The target was the small ribosomal subunit protein eS24 from an unclassified archaeon of the Candidatus Altiarchaeales. Its binding site spanned several strands, the end of a helix and the neighbouring loops, and the binder was a 122-residue nanobody.

Target sequence: MEIEILSEKENPLLKRKEINFRAIYKGATPNINELRTKLIQVLKSDASLTVVDTLKSEFGRTAAKGYAKIYENSDALSIEPEHIIKKNSLTVKEEASKENKEVVQNG

Starting nanobody: QVQLQESGGGLVQAGGSLRLSCAKSGRSFGTNSMGWFRQAPGKEREFVAAISWSDGNTNYADSVKGRFTILRDKGMNTAYLQMNSLEPEDTAVYYCAAGWYYYGSDEEYMFWGQGTQVTVSS

Folding the sequences together gives this model.
């Protein structure tokens, strides 16, 4: 799998960096964890502060466009909806017990 | 306004050790990593080491792997560079930097210290 960074934009109001990227792959569509791992390796970003928000397959291609965010700190990350946090296997400090309960039940 | 303050530089004999410190103060946007660069006279500034602030992952230049160790203390808001087995070619001004990424590219670092001199004599 290959990652192409399409654009990067700083958002000082939300204390994050916003990234558009394309994932190019052969065969089956990669799962979000595999893509997230590769993206973080390419970016050399803090994994605990990096969020993959959306991933949209390009019609008729083995490629997908994605949107990712890198937060300044865990306080800034806390604005993310719970389902996005869970999708990225992250833990928000004040919501940790609630999120952990859901993960354990599903696992 | 973020400020980075280096300390711990000086003169040391070849084979010796030094520990550099970089204290970060103030509020700063985009400081998810801290790192060290160095510039010897007549050379371009080069990457030494960087650390991701929250997860602790590190990146080292090949020339210092096994000799230098970057560390962080989140409570003290400070990064450290432990330099062992120092050689005369390690003589340089060492700069602390902070930014979004822990690459070896200085373009990715937003804030810089004033620099501290390290001199390794034979």
């Amino acid at each position: 799998m290959e990652i192409e960074i399409l654009s990067e934009k700083e958002n000082p109001l939300l204390k994050r960096k916003e990234i558009n990227f394309r994932a190019i792959y052969k065969g089956a569509t990669p799962n979000i964890n595999e893509l997230r791992t590769k993206l973080i390796q390419v970016l050399k970003s803090d994994a605990s502060l990096t969020v993959v928000d959306t991933l949209k397959s390009e019609f008729g291609r083995t490629a997908a466009k994605g949107y990712a965010k890198i937060y300044e700190n865990s306080d800034a990350l806390s604005i993310e909806p719970e389902h996005i946090i869970k999708k990225n296997s992250l833990t928000v400090k004040e919501e940790a017990s609630k999120e952990n309960k859901e993960v354990v039940q599903n696992g | 306004q973020v400020q980075l303050q280096e300390s711990g530089g000086g003169l040391v004999q070849a084979g010796g050790s030094l520990r550099l410190s970089c204290a970060k103060s103030g509020r700063s946007f985009g400081t998810n990593s801290m790192g060290w660069f160095r510039q010897a006279p007549g050379k371009e500034r080069e990457f030494v080491a960087a650390i991701s602030w929250s997860d602790g992952n590190t990146n080292y230049a090949d020339s210092v792997k096994g000799r230098f160790t970057i560390l962080r203390d989140k409570g003290m808001n400070t990064a450290y560079l432990q330099m062992n087995s120092l050689e005369p070619e390690d003589t340089a001004v060492y700069y602390c930097a902070a930014g979004w990424y822990y690459y070896g590219s200085d373009e990715e670092y937003m804030f810089w210290g004033q620099g501290t001199q390290v001199t390794v004599s034979s």

Residues are numbered sequentially along each chain, without an antibody numbering scheme. Every structure and effect described here came from computational prediction rather than measurement.

At the start, the nanobody's CDR1 lay against target residues Glu10 to Arg16 and Glu72, while CDR2 met the loop from Asp46 to Leu49. CDR3 reached from the strands around Lys17 and Ile70 over to Lys44. Each mutant was built on and compared with the best design so far, called the template.

The first mutant was D55G, in CDR2. Asp55 sat against the target's Asp46 despite their shared charge, hydrogen-bonding to it through its own backbone and also to the backbone of Ala47. Predicted affinity fell sharply, and no reliable complex emerged. Glycine removed a possible repulsion, but the lost side-chain contacts and a floppier loop probably mattered more.

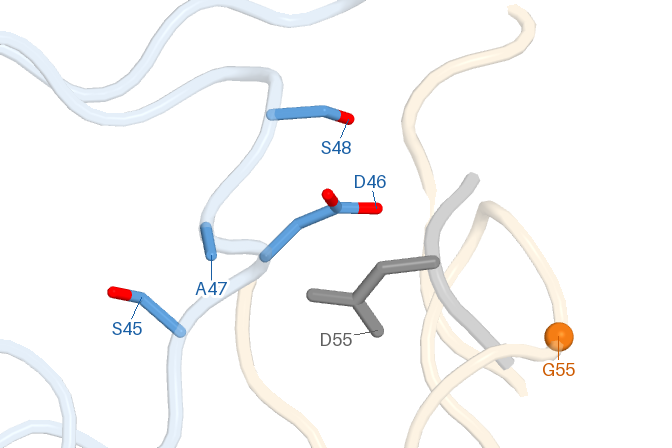
D55G beside target residues Ser45 to Ser48, with the old side chain in gray, the new one in orange and the target in blue. Here and below, any dashes link polar atoms that lie close in one sampled model; the text counts only contacts that most of the models share.

S28A changed a CDR1 serine that only grazed the target's Glu72. The prediction was a much worse binder, with no settled position on the target. So faint a contact does not explain so large a loss.

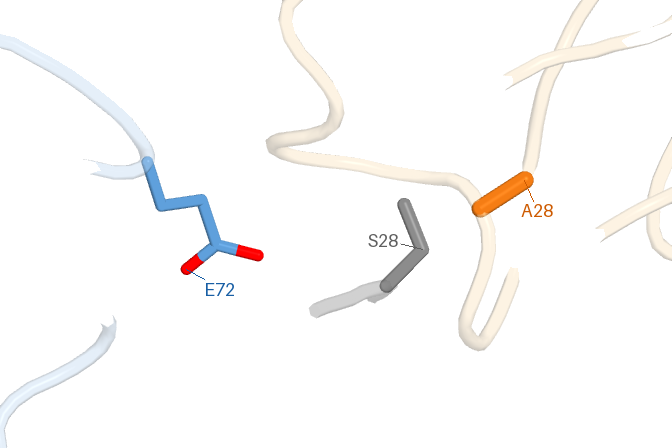
S28A beside the target's Glu72.

R27L+N32D+S54F altered CDR1 and CDR2 together. Arg27 lay near the target's like-charged Lys15, Asn32 hydrogen-bonded to the backbone of Tyr71 and Glu72, and Ser54 made a backbone hydrogen bond to Asp46 while resting on Leu49. When introduced together, these replacements severely impaired predicted binding, leaving the complex uncertain. An aspartate beside Glu72 was one plausible problem, but the three effects could not be separated.

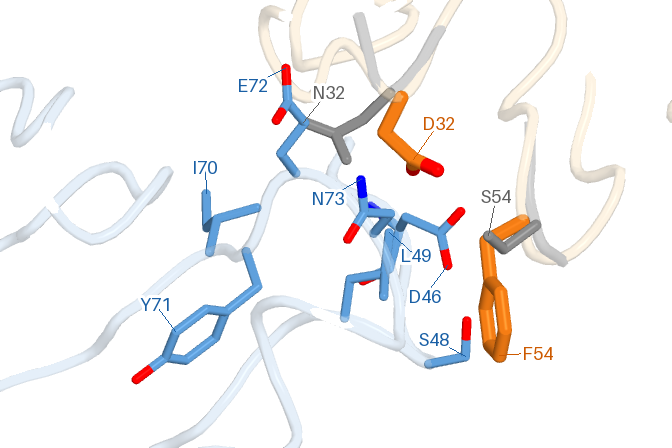
N32D and S54F among target residues including Asp46, Leu49, Tyr71 and Glu72.

Y103T shrank a CDR3 tyrosine that hydrogen-bonded to the backbone of the target's Val42 and lay against Leu43 and Lys44. With it, the nanobody ended up binding far better in the model, and this mutant became the template. Thr103 merely brushed Lys44. Elsewhere, Phe29 lost a backbone hydrogen bond to Glu72 and Tyr101 left Lys17. These losses do not account for the gain, though a smaller side chain may have let CDR3 settle more comfortably.

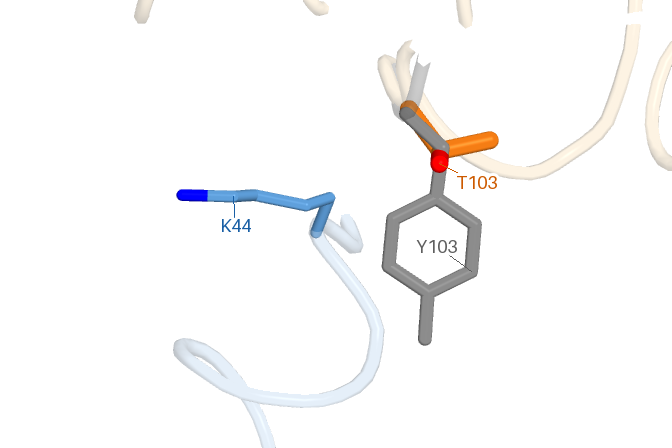
Y103T next to the target's Lys44.

Y102L addressed the neighbouring CDR3 tyrosine, which formed a backbone-to-backbone hydrogen bond with the target's Lys44 and pressed against Lys44 and Ser45. Versus the template, this mutant was probably a far weaker binder, and it could not be placed reliably. Leucine is hydrophobic, but it may have been a poor substitute for a flat ring.

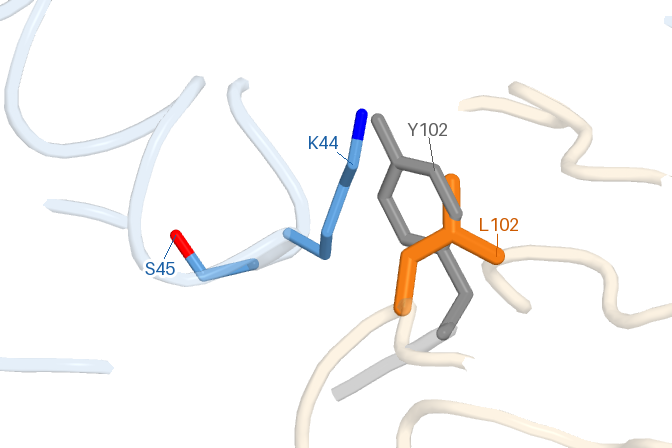
Y102L against the target's Lys44 and Ser45.

Y102A cut the same side chain, lying over Lys44 and Ser45, down to a methyl group. Computed affinity dropped steeply, again without a dependable structure. Alanine can still make backbone hydrogen bonds, which suggested that the tyrosine's side chain contributed something of its own.

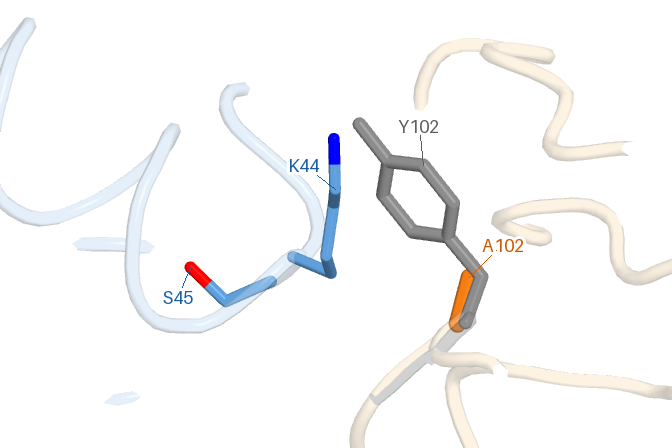
Y102A with target residues Lys44 and Ser45.

Y102Q offered Lys44 and Ser45 a polar amide in place of the ring. The result was a much poorer predicted binder with no clear docking position. Length and hydrogen-bonding ability apparently did not make up for the broad aromatic surface.

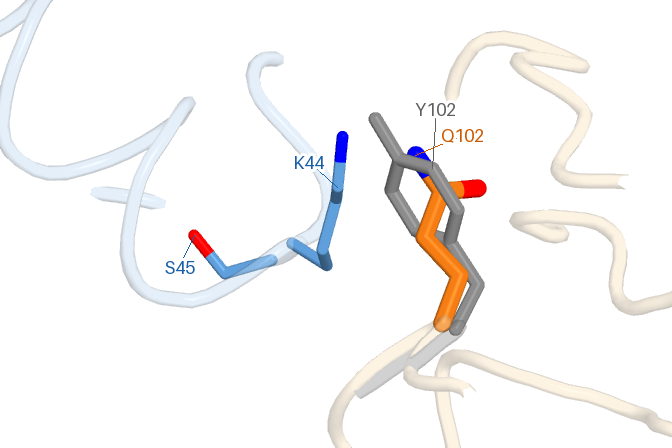
Y102Q near the target's Lys44 and Ser45.

Y102D put a negative charge where the tyrosine met the target's positive Lys44. This replacement badly weakened modelled binding and gave no trustworthy complex. A charge pair was conceivable, but the ring seems to have used the lysine as a surface to lie on, which a short carboxylate would do poorly.

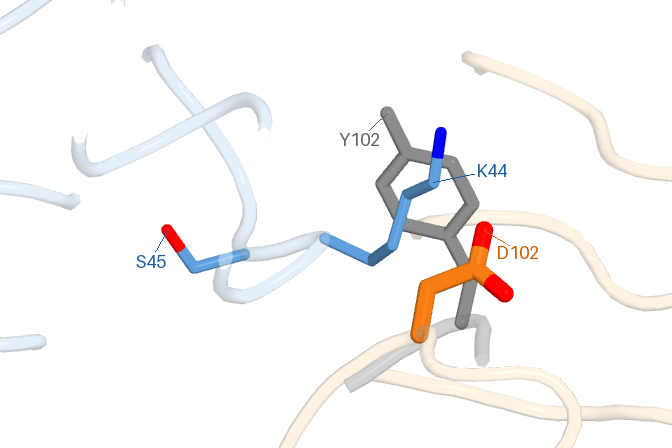
Y102D facing the target's Lys44 and Ser45.

W100L replaced a CDR3 tryptophan that, in this template, hydrogen-bonded to the target's Glu10 and covered Arg16, Lys17 and Ile70. The nanobody came out binding far worse in the prediction, and its placement was uncertain. Leucine lacks both the indole's hydrogen-bond donor and the breadth that probably let it span those side chains.

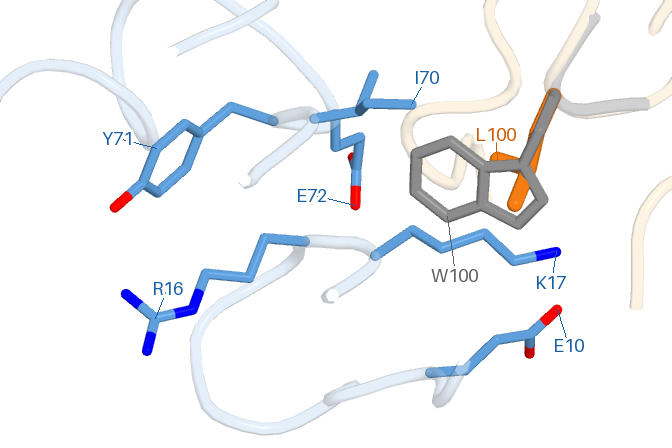
W100L among target residues including Glu10, Arg16, Lys17 and Ile70.

E108R reversed a charge in CDR3. Glu108 had no steady contact in the template, although in the starting design it had been close to the target's Glu8. Against the template, the mutant was predicted to be the stronger binder, and it was carried forward alongside Y103T. Arg108 formed a salt bridge with Glu8. The long, positive side chain likely turned an unhelpful position into a point of attraction.

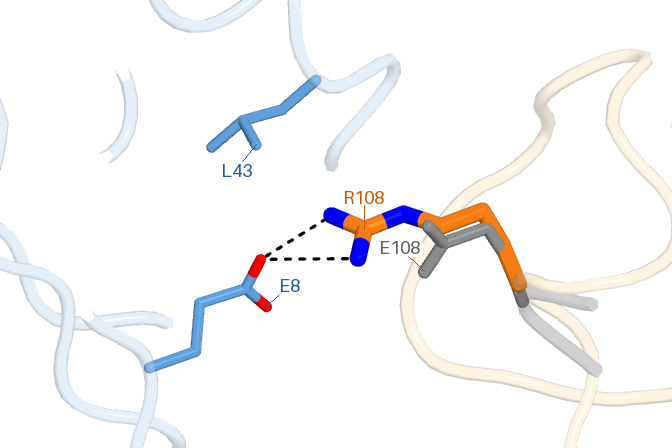
E108R with the target's Glu8 and Leu43.

Y102D was then tried on the Arg108 template, where Tyr102 still held Lys44 and Ser45. Expected affinity again decreased greatly, with no credible arrangement of the two proteins. The added salt bridge evidently could not compensate for replacing the ring with aspartate.

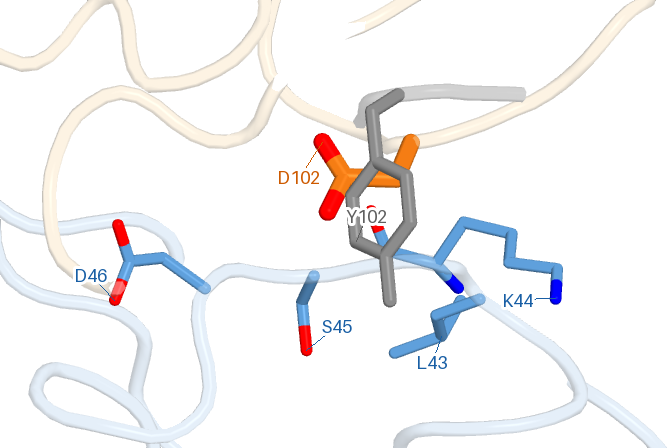
Y102D beside target residues Leu43 to Asp46.

F29Y added a hydroxyl to the CDR1 phenylalanine nestled among the target's Glu10, Asn11, Pro12, Lys15 and Arg16. The model indicated a worse binder. Tyr29 gained a hydrogen bond to Glu10 and a backbone one to Glu72, but no longer lay against Asn11 or Arg16. Accommodating the hydroxyl may have shifted the ring, trading a snug fit for polar contacts that were worth less.

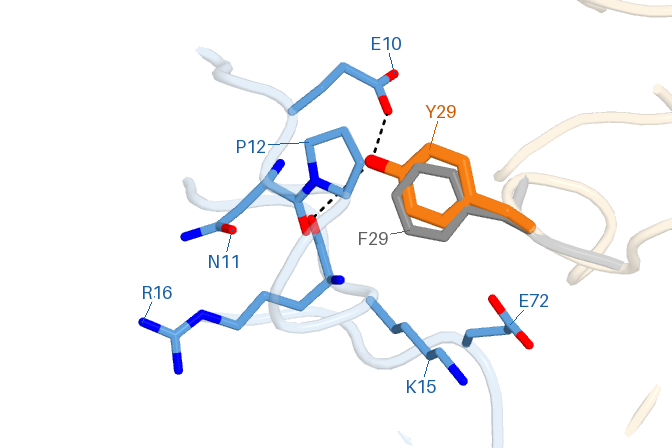
F29Y amid the target's Glu10, Asn11, Pro12, Lys15, Arg16 and Glu72.

S54D changed a CDR2 serine that now hydrogen-bonded to the target's Ser48, besides its backbone bond to Asp46 and its contact with Leu49. The replacement had essentially no effect on predicted binding and was not kept. Asp54 preserved all three interactions, and its neighbour Asp55 gained a hydrogen bond to the Ser48 backbone. That gain may have been offset by bringing another negative charge close to Asp46.

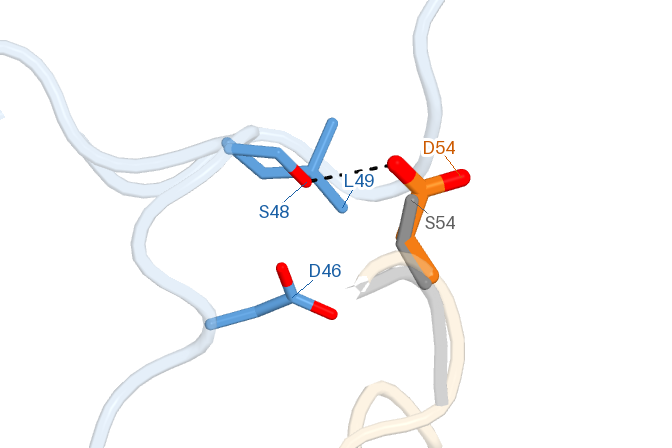
S54D with the target's Asp46, Ser48 and Leu49.

S52R enlarged a CDR2 serine that rested against the target's Asp46. The nanobody ended up with far poorer computed binding and no well-defined complex. Arginine complements aspartate in charge, but there was probably too little room for it where a serine already reached the target.

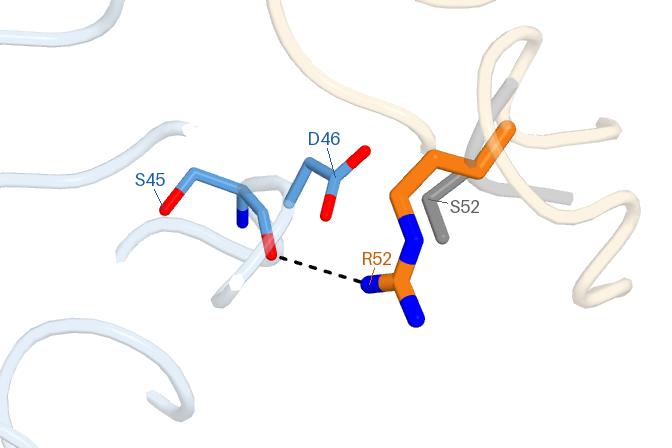
S52R beside the target's Ser45 and Asp46.

S54N+W100R+M110H combined one CDR2 replacement with two in CDR3. Ser54 met the target's Asp46, Ser48 and Leu49, Trp100 bonded to Glu10 and covered Arg16, Lys17 and Ile70, and Met110 lightly touched Glu10. Compared with the template, this was probably a much weaker binder, and no convincing structure was obtained. Losing the tryptophan and putting arginine beside two positive residues was a reasonable suspect given W100L, although no replacement here was tested alone.

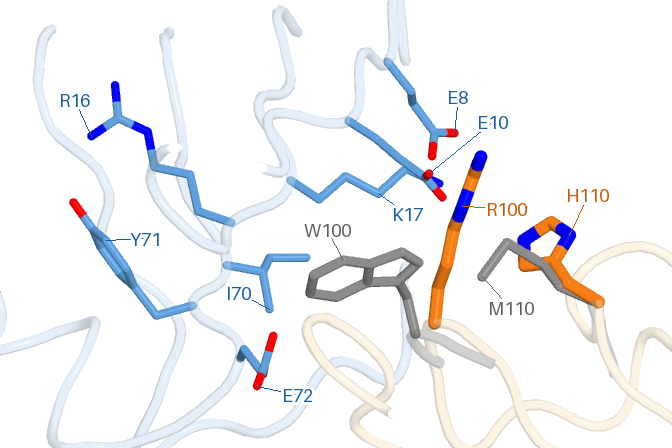
W100R and M110H near target residues including Glu10, Arg16, Lys17 and Ile70.

Y102T put a small, branched side chain in place of the ring on the target's Lys44 and Ser45. Predicted affinity decreased, though less drastically than with the earlier replacements here. Thr102 kept the backbone hydrogen bond to Lys44 but lost the packing. CDR2 also loosened, as Ser54 lost its bonds to Asp46 and Ser48, and Asp55 its bond to Ala47. The ring may therefore have helped seat both loops. Why threonine was better tolerated was unclear, though its preference for an extended backbone could have helped.

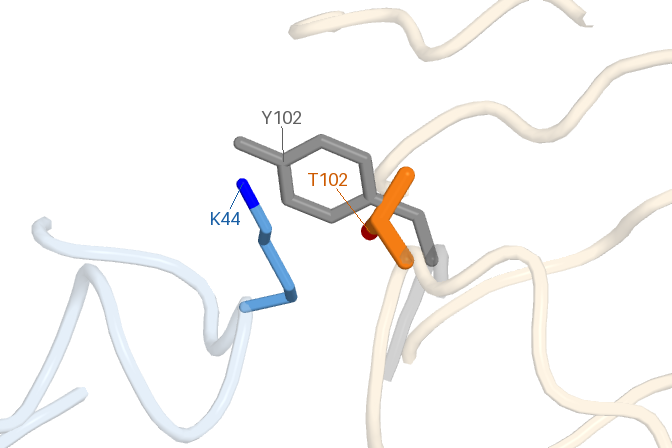
Y102T next to the target's Lys44.

Y101A removed a CDR3 ring that hydrogen-bonded to the target's Glu8 and touched Leu43, Lys44, Ser45 and Ile70. The forecast was a far worse binder, lacking any reliable position. Alanine presumably left the hydrophobic surface of Leu43 and Ile70 uncovered, and it had no hydroxyl to offer Glu8.

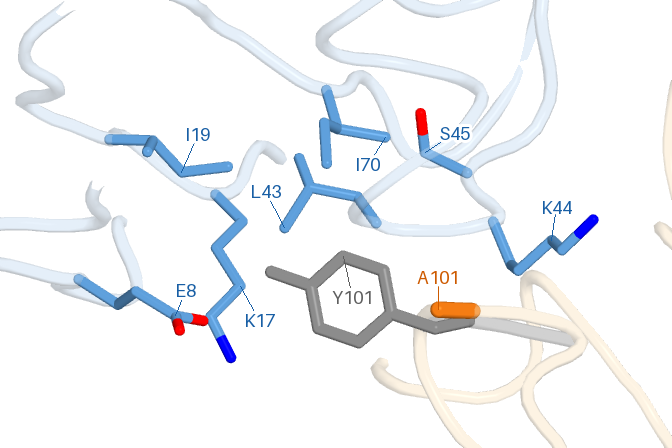
Y101A among target residues including Glu8, Leu43, Lys44, Ser45 and Ile70.

S28F+S54Q+T103I changed all three loops. In this template Ser28 hydrogen-bonded to the target's Glu72, Ser54 engaged Asp46, Ser48 and Leu49, and Thr103 leaned on Lys44. Together, the replacements improved predicted binding, and all three were kept. Phe28 only skimmed Glu72, and Ile103 stayed against Lys44. Gln54 gave up the bond to Ser48 but retained its other contacts and added packing on Asp46. Asp55 now bonded to both the backbone and side chain of Ser48, while Tyr101 lost touch with Ser45. A closer CDR2 fit may have helped, but no single replacement could be credited.

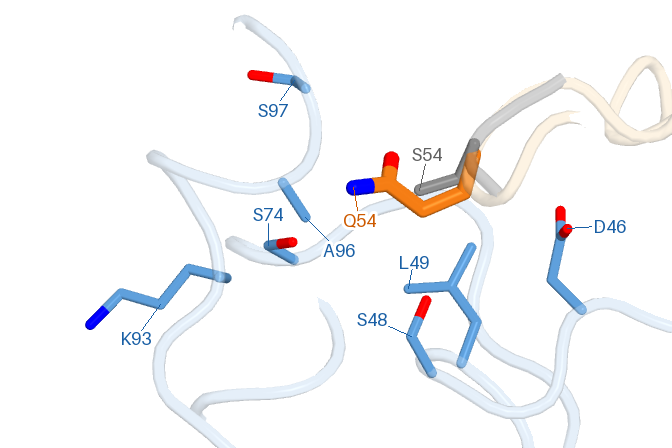
S54Q near target residues including Asp46, Ser48 and Leu49.

That mutant was the best design overall. It differed from the start by S28F+S54Q+Y103I+E108R, had a confidently modelled interface and was predicted to bind far better.

Final nanobody: QVQLQESGGGLVQAGGSLRLSCAKSGRFFGTNSMGWFRQAPGKEREFVAAISWQDGNTNYADSVKGRFTILRDKGMNTAYLQMNSLEPEDTAVYYCAAGWYYIGSDERYMFWGQGTQVTVSS

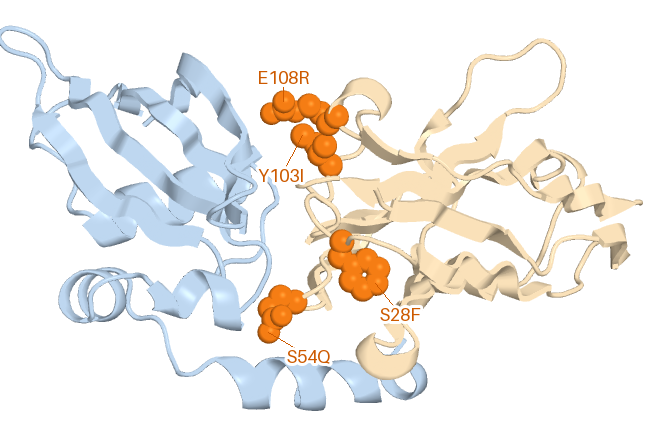
The final complex, with the target in pale blue, the nanobody in pale orange and the changed side chains as orange spheres.

Against this target, the predictions favored a run of aromatic side chains in CDR3. The nanobody's Trp100 covered Arg16, Lys17 and Ile70 while bonding to Glu10, Tyr101 joined Leu43 and Ile70 to a hydrogen bond with Glu8, and Tyr102 lay over Lys44 and Ser45. Every replacement tried at these positions lowered predicted binding. Position 103 did better with threonine, or isoleucine in combination, than with another tyrosine, and position 108 favored a positive side chain able to reach the target's Glu8.

In CDR1, the predictions preferred phenylalanine to tyrosine at position 29, beside the target's Pro12. In CDR2, they favored a small residue at 52 and aspartate over glycine at 55, against the target's Asp46 to Ser48. Position 54 accepted serine or aspartate, and glutamine in combination. The moves to avoid were stripping the central rings, alanine at position 28, and adding a charge just because an opposite one was nearby. Charge pairing paid off in the models at an otherwise idle position, but not where it displaced a residue already fitted against the target.